A nanobody against a STAS/SEC14 domain protein

Our target is a STAS/SEC14 domain-containing protein from Cytophagales. The site is a patch of aromatic and aliphatic side chains, bordered by helices that carry acidic and polar groups. All structures and binding outcomes here come from computation, with nothing measured.

The target sequence is MKIFESKYKSVAYQEDLSLMITRWNPDSIELDESTFKTQIKAWLSEVKRLKPSCLLIDTTHFKFIIEPTVQDWFDQEVFSAYSKAGVQKKAFLMSQDVFTQVALQQHTDEVTNQTFEVAFFSTEEEALGWLKK

The starting nanobody is EVQLVESGGGLVQTGDSLRLSCAASGSILSTFPVAWFRQAPGKQRELVARVSIDGSTYYADFAKVRFTISRDTAKQTVYLQMSSLRPEDTAVYYCAVYLPLLRYWGQGTQVTVSS

Numbering runs sequentially along each chain, without an antibody scheme. Each mutant is compared with the baseline, our best design so far. Changes are always in the binder.

We begin with I28→L in CDR1 and V for L in CDR3, L102→V. I28 touches target Q101, and L102 lies against target F92 and F120. Following these changes, the complex shows improved predicted binding, and this becomes the baseline. Both new residues keep the old partners, while binder R103 gains a backbone hydrogen bond to target Q106. The loop may sit better, though we cannot credit either change alone.

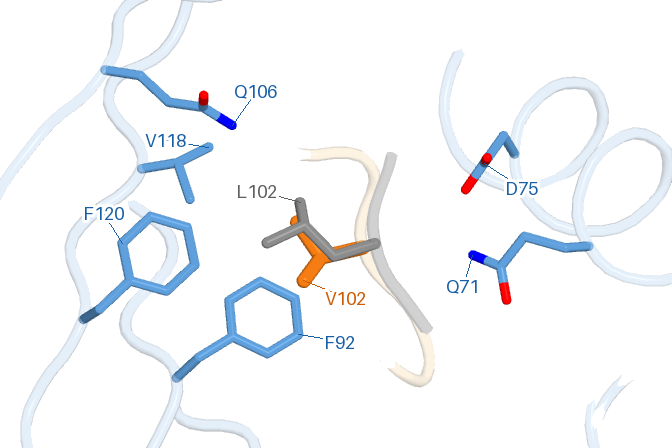
L102→V near target F92, Q106 and F120, with the old side chain gray, the new one orange and target residues blue. The close-ups each come from a single predicted structure, whose polar contacts are dashed; the description keeps to bonds found in a majority of the models.

Now take S27→L and P100→Q. S27 hydrogen-bonds to target Q101, and P100 rests on target F62. If these are applied, predicted binding goes down sharply. No reliable bound structure emerges, but losing proline's rigidity or serine's small polar side chain could be responsible.

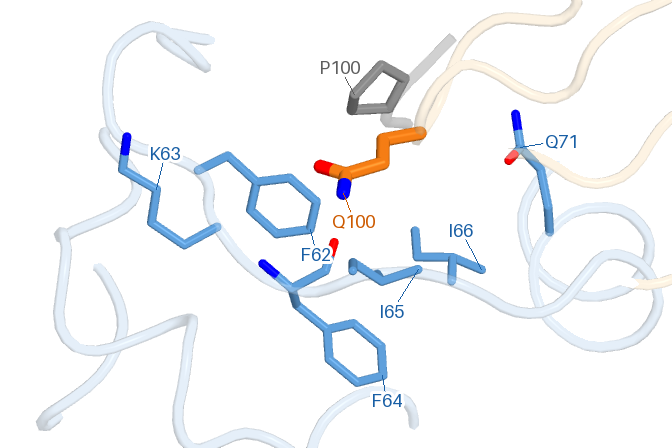
P100→Q beside target F62, I65 and I66.

Next come R50→Y and R103→H. Both arginines form salt bridges with target D72, and R103 also pairs with D75. One would expect this mutant to bind far more weakly than the baseline. Its placement is uncertain; perhaps removing both charges leaves the aspartates without partners in this setting.

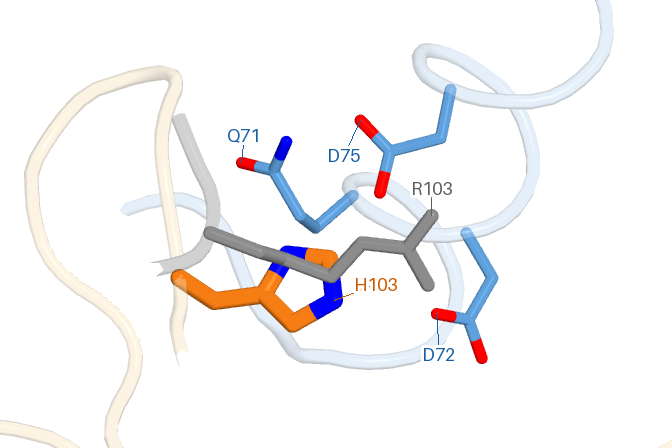
R103→H near target Q71, D72 and D75.

Consider L28→I with L101→I. L28 contacts target Q101, while binder L101 nestles among target W24, F36, F62, I66 and F74. This binder is predicted to underperform the baseline badly. It shifts, I101 trades W24 and F74 for T59 and F92, and backbone hydrogen bonds to target Q101 and Q106 disappear. Branching nearer the backbone may suit this pocket poorly, although position 28 could contribute.

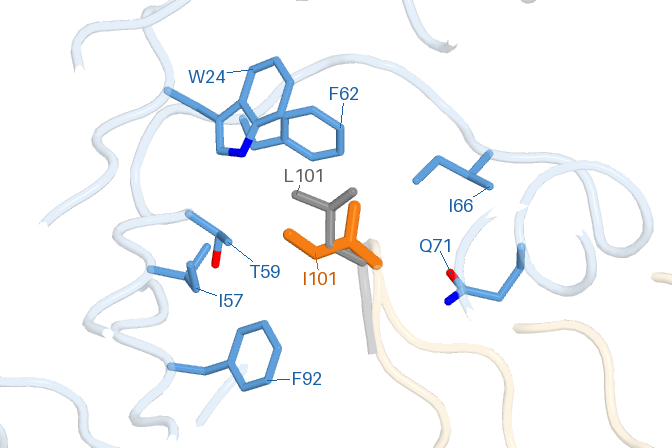
L101→I among target W24, T59, F62, I66 and F92.

We turn to P100→M and Y104→W. P100 touches target F62; Y104 lies against target V102, A103 and F120 and hydrogen-bonds to the A103 backbone. When we examine binding, the computed result is a loss relative to the baseline. The binder moves, M100 meets target M94, and W104 lacks the A103 bond. Binder L101 also leaves target W24, suggesting that these larger residues unseat the loop.

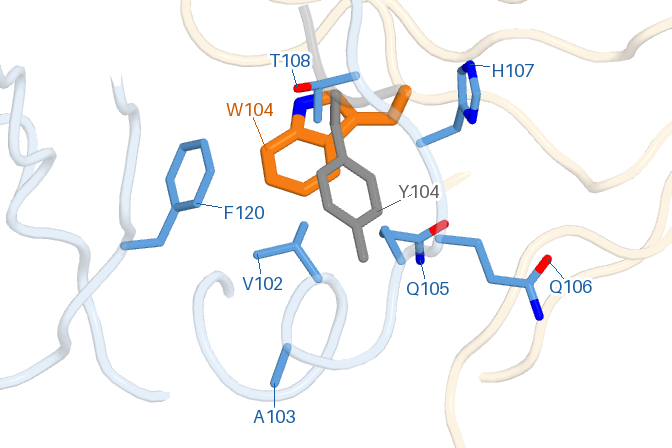
Y104→W near target V102, A103, Q105, T108 and F120.

Now Y104→W is paired with S52→M, at a serine that only grazes target P68. This mutant's predicted affinity falls steeply. M52 reaches P68, but the binder shifts and loses backbone bonds to target Q101 and Q106. Both tryptophan mutants lack the A103 bond, so tyrosine's size and hydroxyl probably matter.

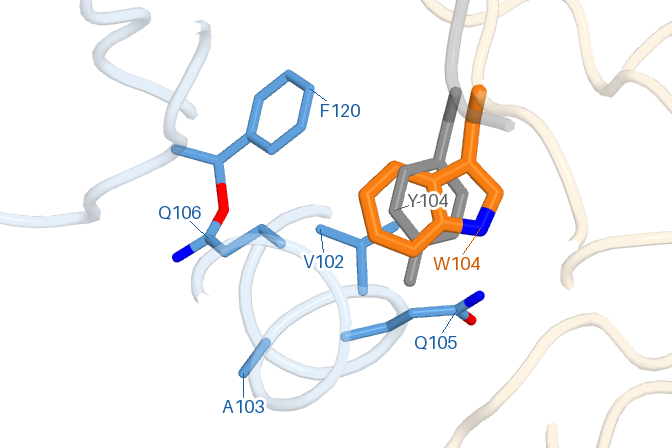
Y104→W beside target V102, A103, Q106 and F120.

Our next changes are R50→Y and Y98→T. Both old residues touch target P68 and D72, through a salt bridge to D72 for R50 and a hydrogen bond for Y98. Following these changes, the complex shows improved modelled binding, and we carry both forward. Y50 covers target E67, P68 and T69, while T98 meets I66 and Q71. Binder P33, A35 and F37 gain contacts with target I65, P68 and D72, respectively. Shrinking position 98 plausibly lets this face settle closer, which could explain why Y50 fares differently here.

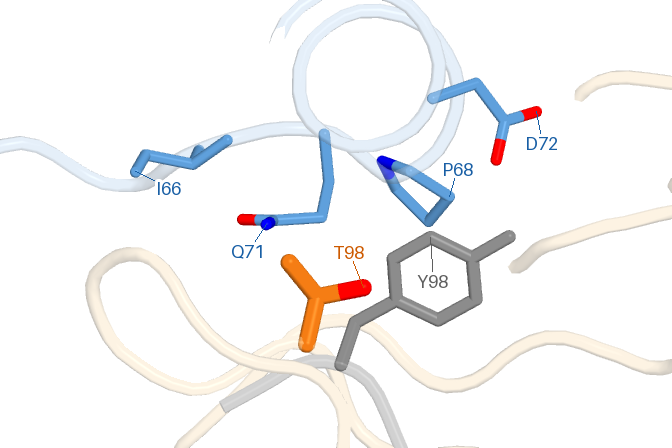
Y98→T near target I66, P68, Q71 and D72.

Take L101→D with V102→L. L101 sits in the hydrophobic pocket by target W24, and binder V102 touches target F92 and F120. If we make these changes, predicted binding drops a long way. L102 keeps both partners. D101 finds a salt bridge with target K90 but loses W24, F36 and I66. One ion pair probably cannot repay burying a charge among oily side chains.

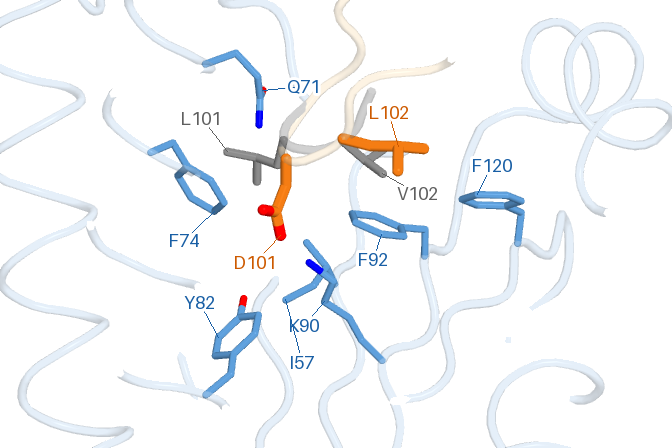
L101→D and V102→L near target F74, K90, F92 and F120.

Next are S27→M and Y50→S. S27 makes a backbone hydrogen bond to target Q101, and Y50 spans target E67 to T69. One would expect much weaker binding than the baseline's. The complex cannot be modelled with confidence. Serine may be too small to replace the ring, or methionine too bulky at 27.

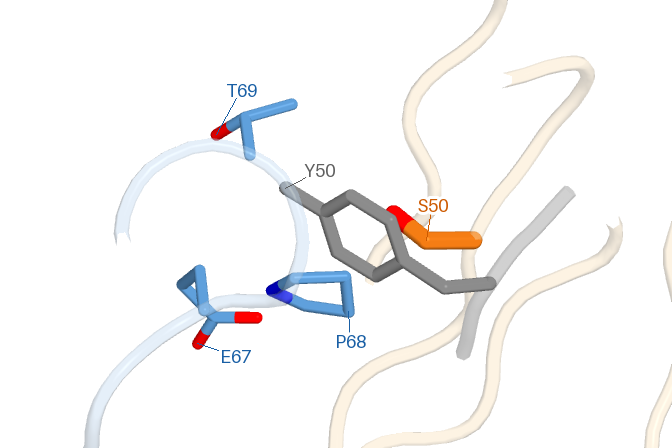
Y50→S beside target E67, P68 and T69.

Consider T98→Y and R103→Y. T98 touches target I66 and Q71, while R103 pairs with target D72 and D75. This binder is predicted to fall far short of the baseline. Y103 hydrogen-bonds to D72 but cannot form salt bridges. Y98 exchanges I66 for P68, and binder A35 loses P68, as though the added rings prop the surfaces apart.

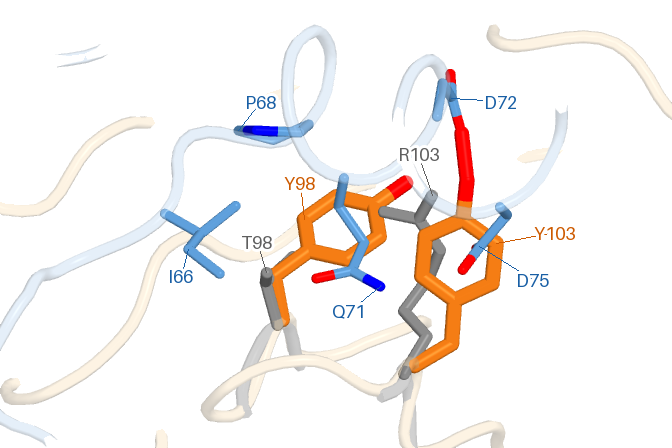
R103→Y and T98→Y near target I66, P68, Q71, D72 and D75.

We now combine T98→Y with I53→F, where the isoleucine touches target I65. Examining binding, we compute a large loss relative to the baseline. F53 keeps I65, and Y98 regains its hydrogen bond to target D72. Yet binder P33, A35 and F37 lose exactly the contacts they gained when threonine arrived. That supports a small residue at 98, though F53 may share the blame.

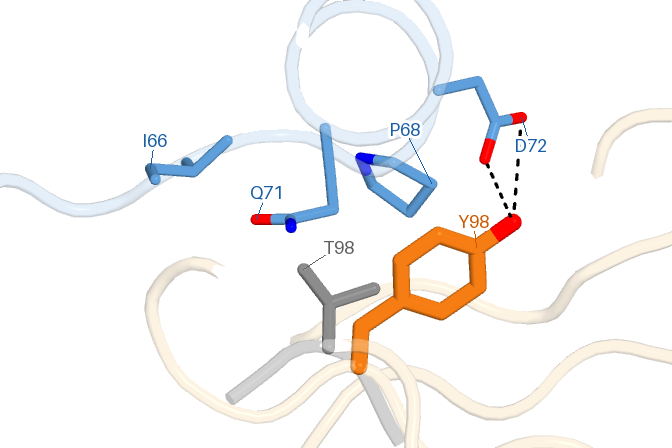
T98→Y beside target I66, P68, Q71 and D72.

Now come Y50→L and L101→V. Y50 covers the stretch around target P68, and L101 reaches target W24, F36, I66 and F74. Predicted affinity decreases greatly, with no dependable binding arrangement. Both replacements are hydrophobic but smaller, so they may leave gaps.

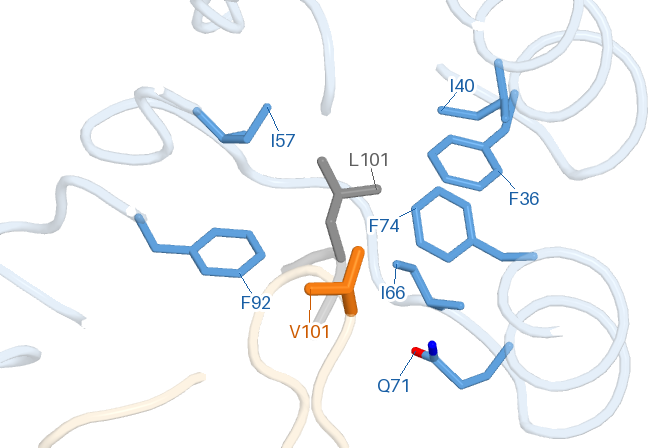
L101→V among target F36, I66, F74 and F92.

Take P33→Y and L99→S. P33 lies against target I65, E67 and P68; L99 just brushes target V98 and its surroundings. Following these changes, the complex shows severely impaired predicted binding. We have no trustworthy contacts to explain this, though tyrosine could crowd a snug surface, or L99 could be supporting its loop.

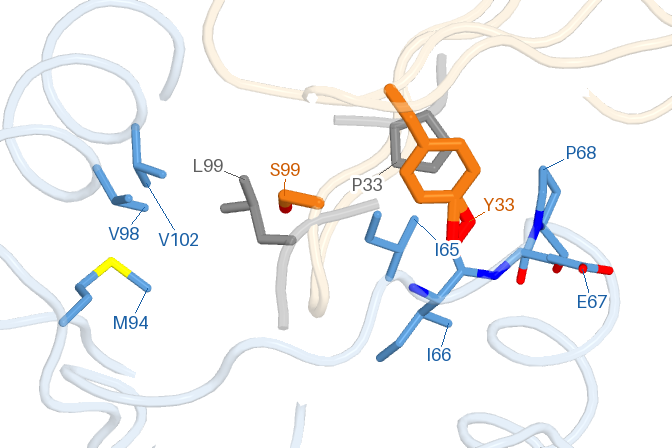
P33→Y and L99→S near target I65, E67, P68 and V98.

Next are F32→Y and R103→H. F32 touches target V98, and R103 contacts target Q71 and pairs with D72 and D75. If these are applied, predicted binding goes up, giving a new baseline. Y32 keeps V98. H103 lies against target P68 and Q71 and makes a backbone bond to Q106. Framework R45 takes over both salt bridges, and binder Q39 bonds to the target E110 backbone. That handover may explain why histidine works now, having fared poorly when the bulky Y98 was present, but Y32 may also contribute.

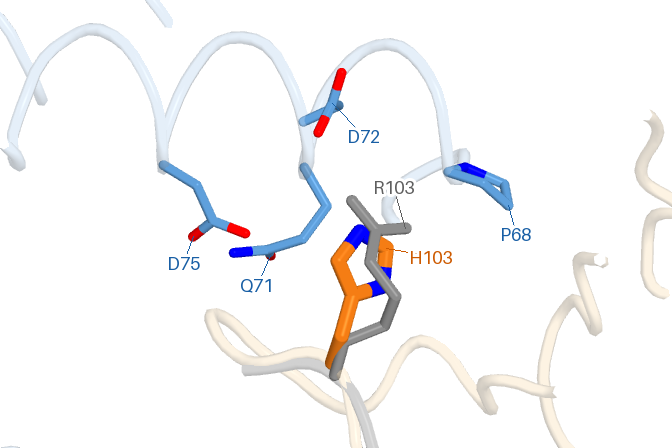
R103→H near target P68, Q71, D72 and D75.

Consider Y50→L with V102→T. Y50 covers target E67 to T69; binder V102 touches target F92 and F120 and makes a backbone bond to Q71. One would expect this mutant to bind far more weakly than the baseline. No convincing complex is found. Threonine resembles valine in shape, but its hydroxyl may be unwelcome between aromatic rings, and leucine at 50 is again suspect.

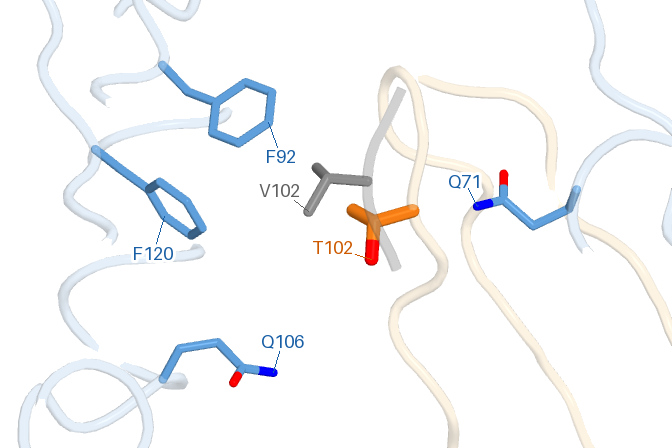
V102→T near target Q71, F92, Q106 and F120.

The best design therefore carries I28→L, F32→Y, R50→Y, Y98→T, L102→V and R103→H. It is predicted to bind far better than the start, with a confidently modelled interface.

Its sequence is EVQLVESGGGLVQTGDSLRLSCAASGSLLSTYPVAWFRQAPGKQRELVAYVSIDGSTYYADFAKVRFTISRDTAKQTVYLQMSSLRPEDTAVYYCAVTLPLVHYWGQGTQVTVSS

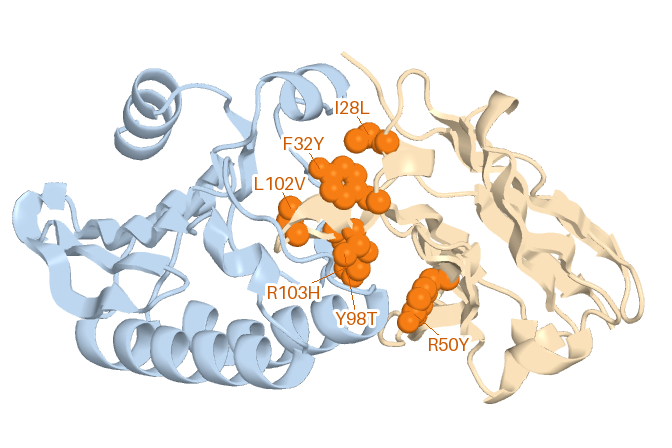
The whole final complex, with the target pale blue, the binder pale orange and side chains that differ from the start as orange spheres.

So what does this target want? The predictions favor a hydrophobic CDR3 tip, with binder L101 in the pocket of target W24, F36, I66 and F74, and a compact valine at 102 against target F92 and F120. They favor proline at 100 and tyrosine at 104, bonded to the target A103 backbone. Around target P68, they prefer an aromatic ring at 50 together with a small residue at 98. Target D72 and D75 appear to want a positive partner, which binder R45 can supply when 103 is histidine, while S27 and L28 hold target Q101 through backbone bonds.

The predictions argue against charge or early branching at 101, polarity at 102, smaller replacements for Y50, and added bulk at 27, 33, 98 or 104. Since every mutant carries two changes, these preferences remain inferences, and a change that disappoints in one setting can suit another.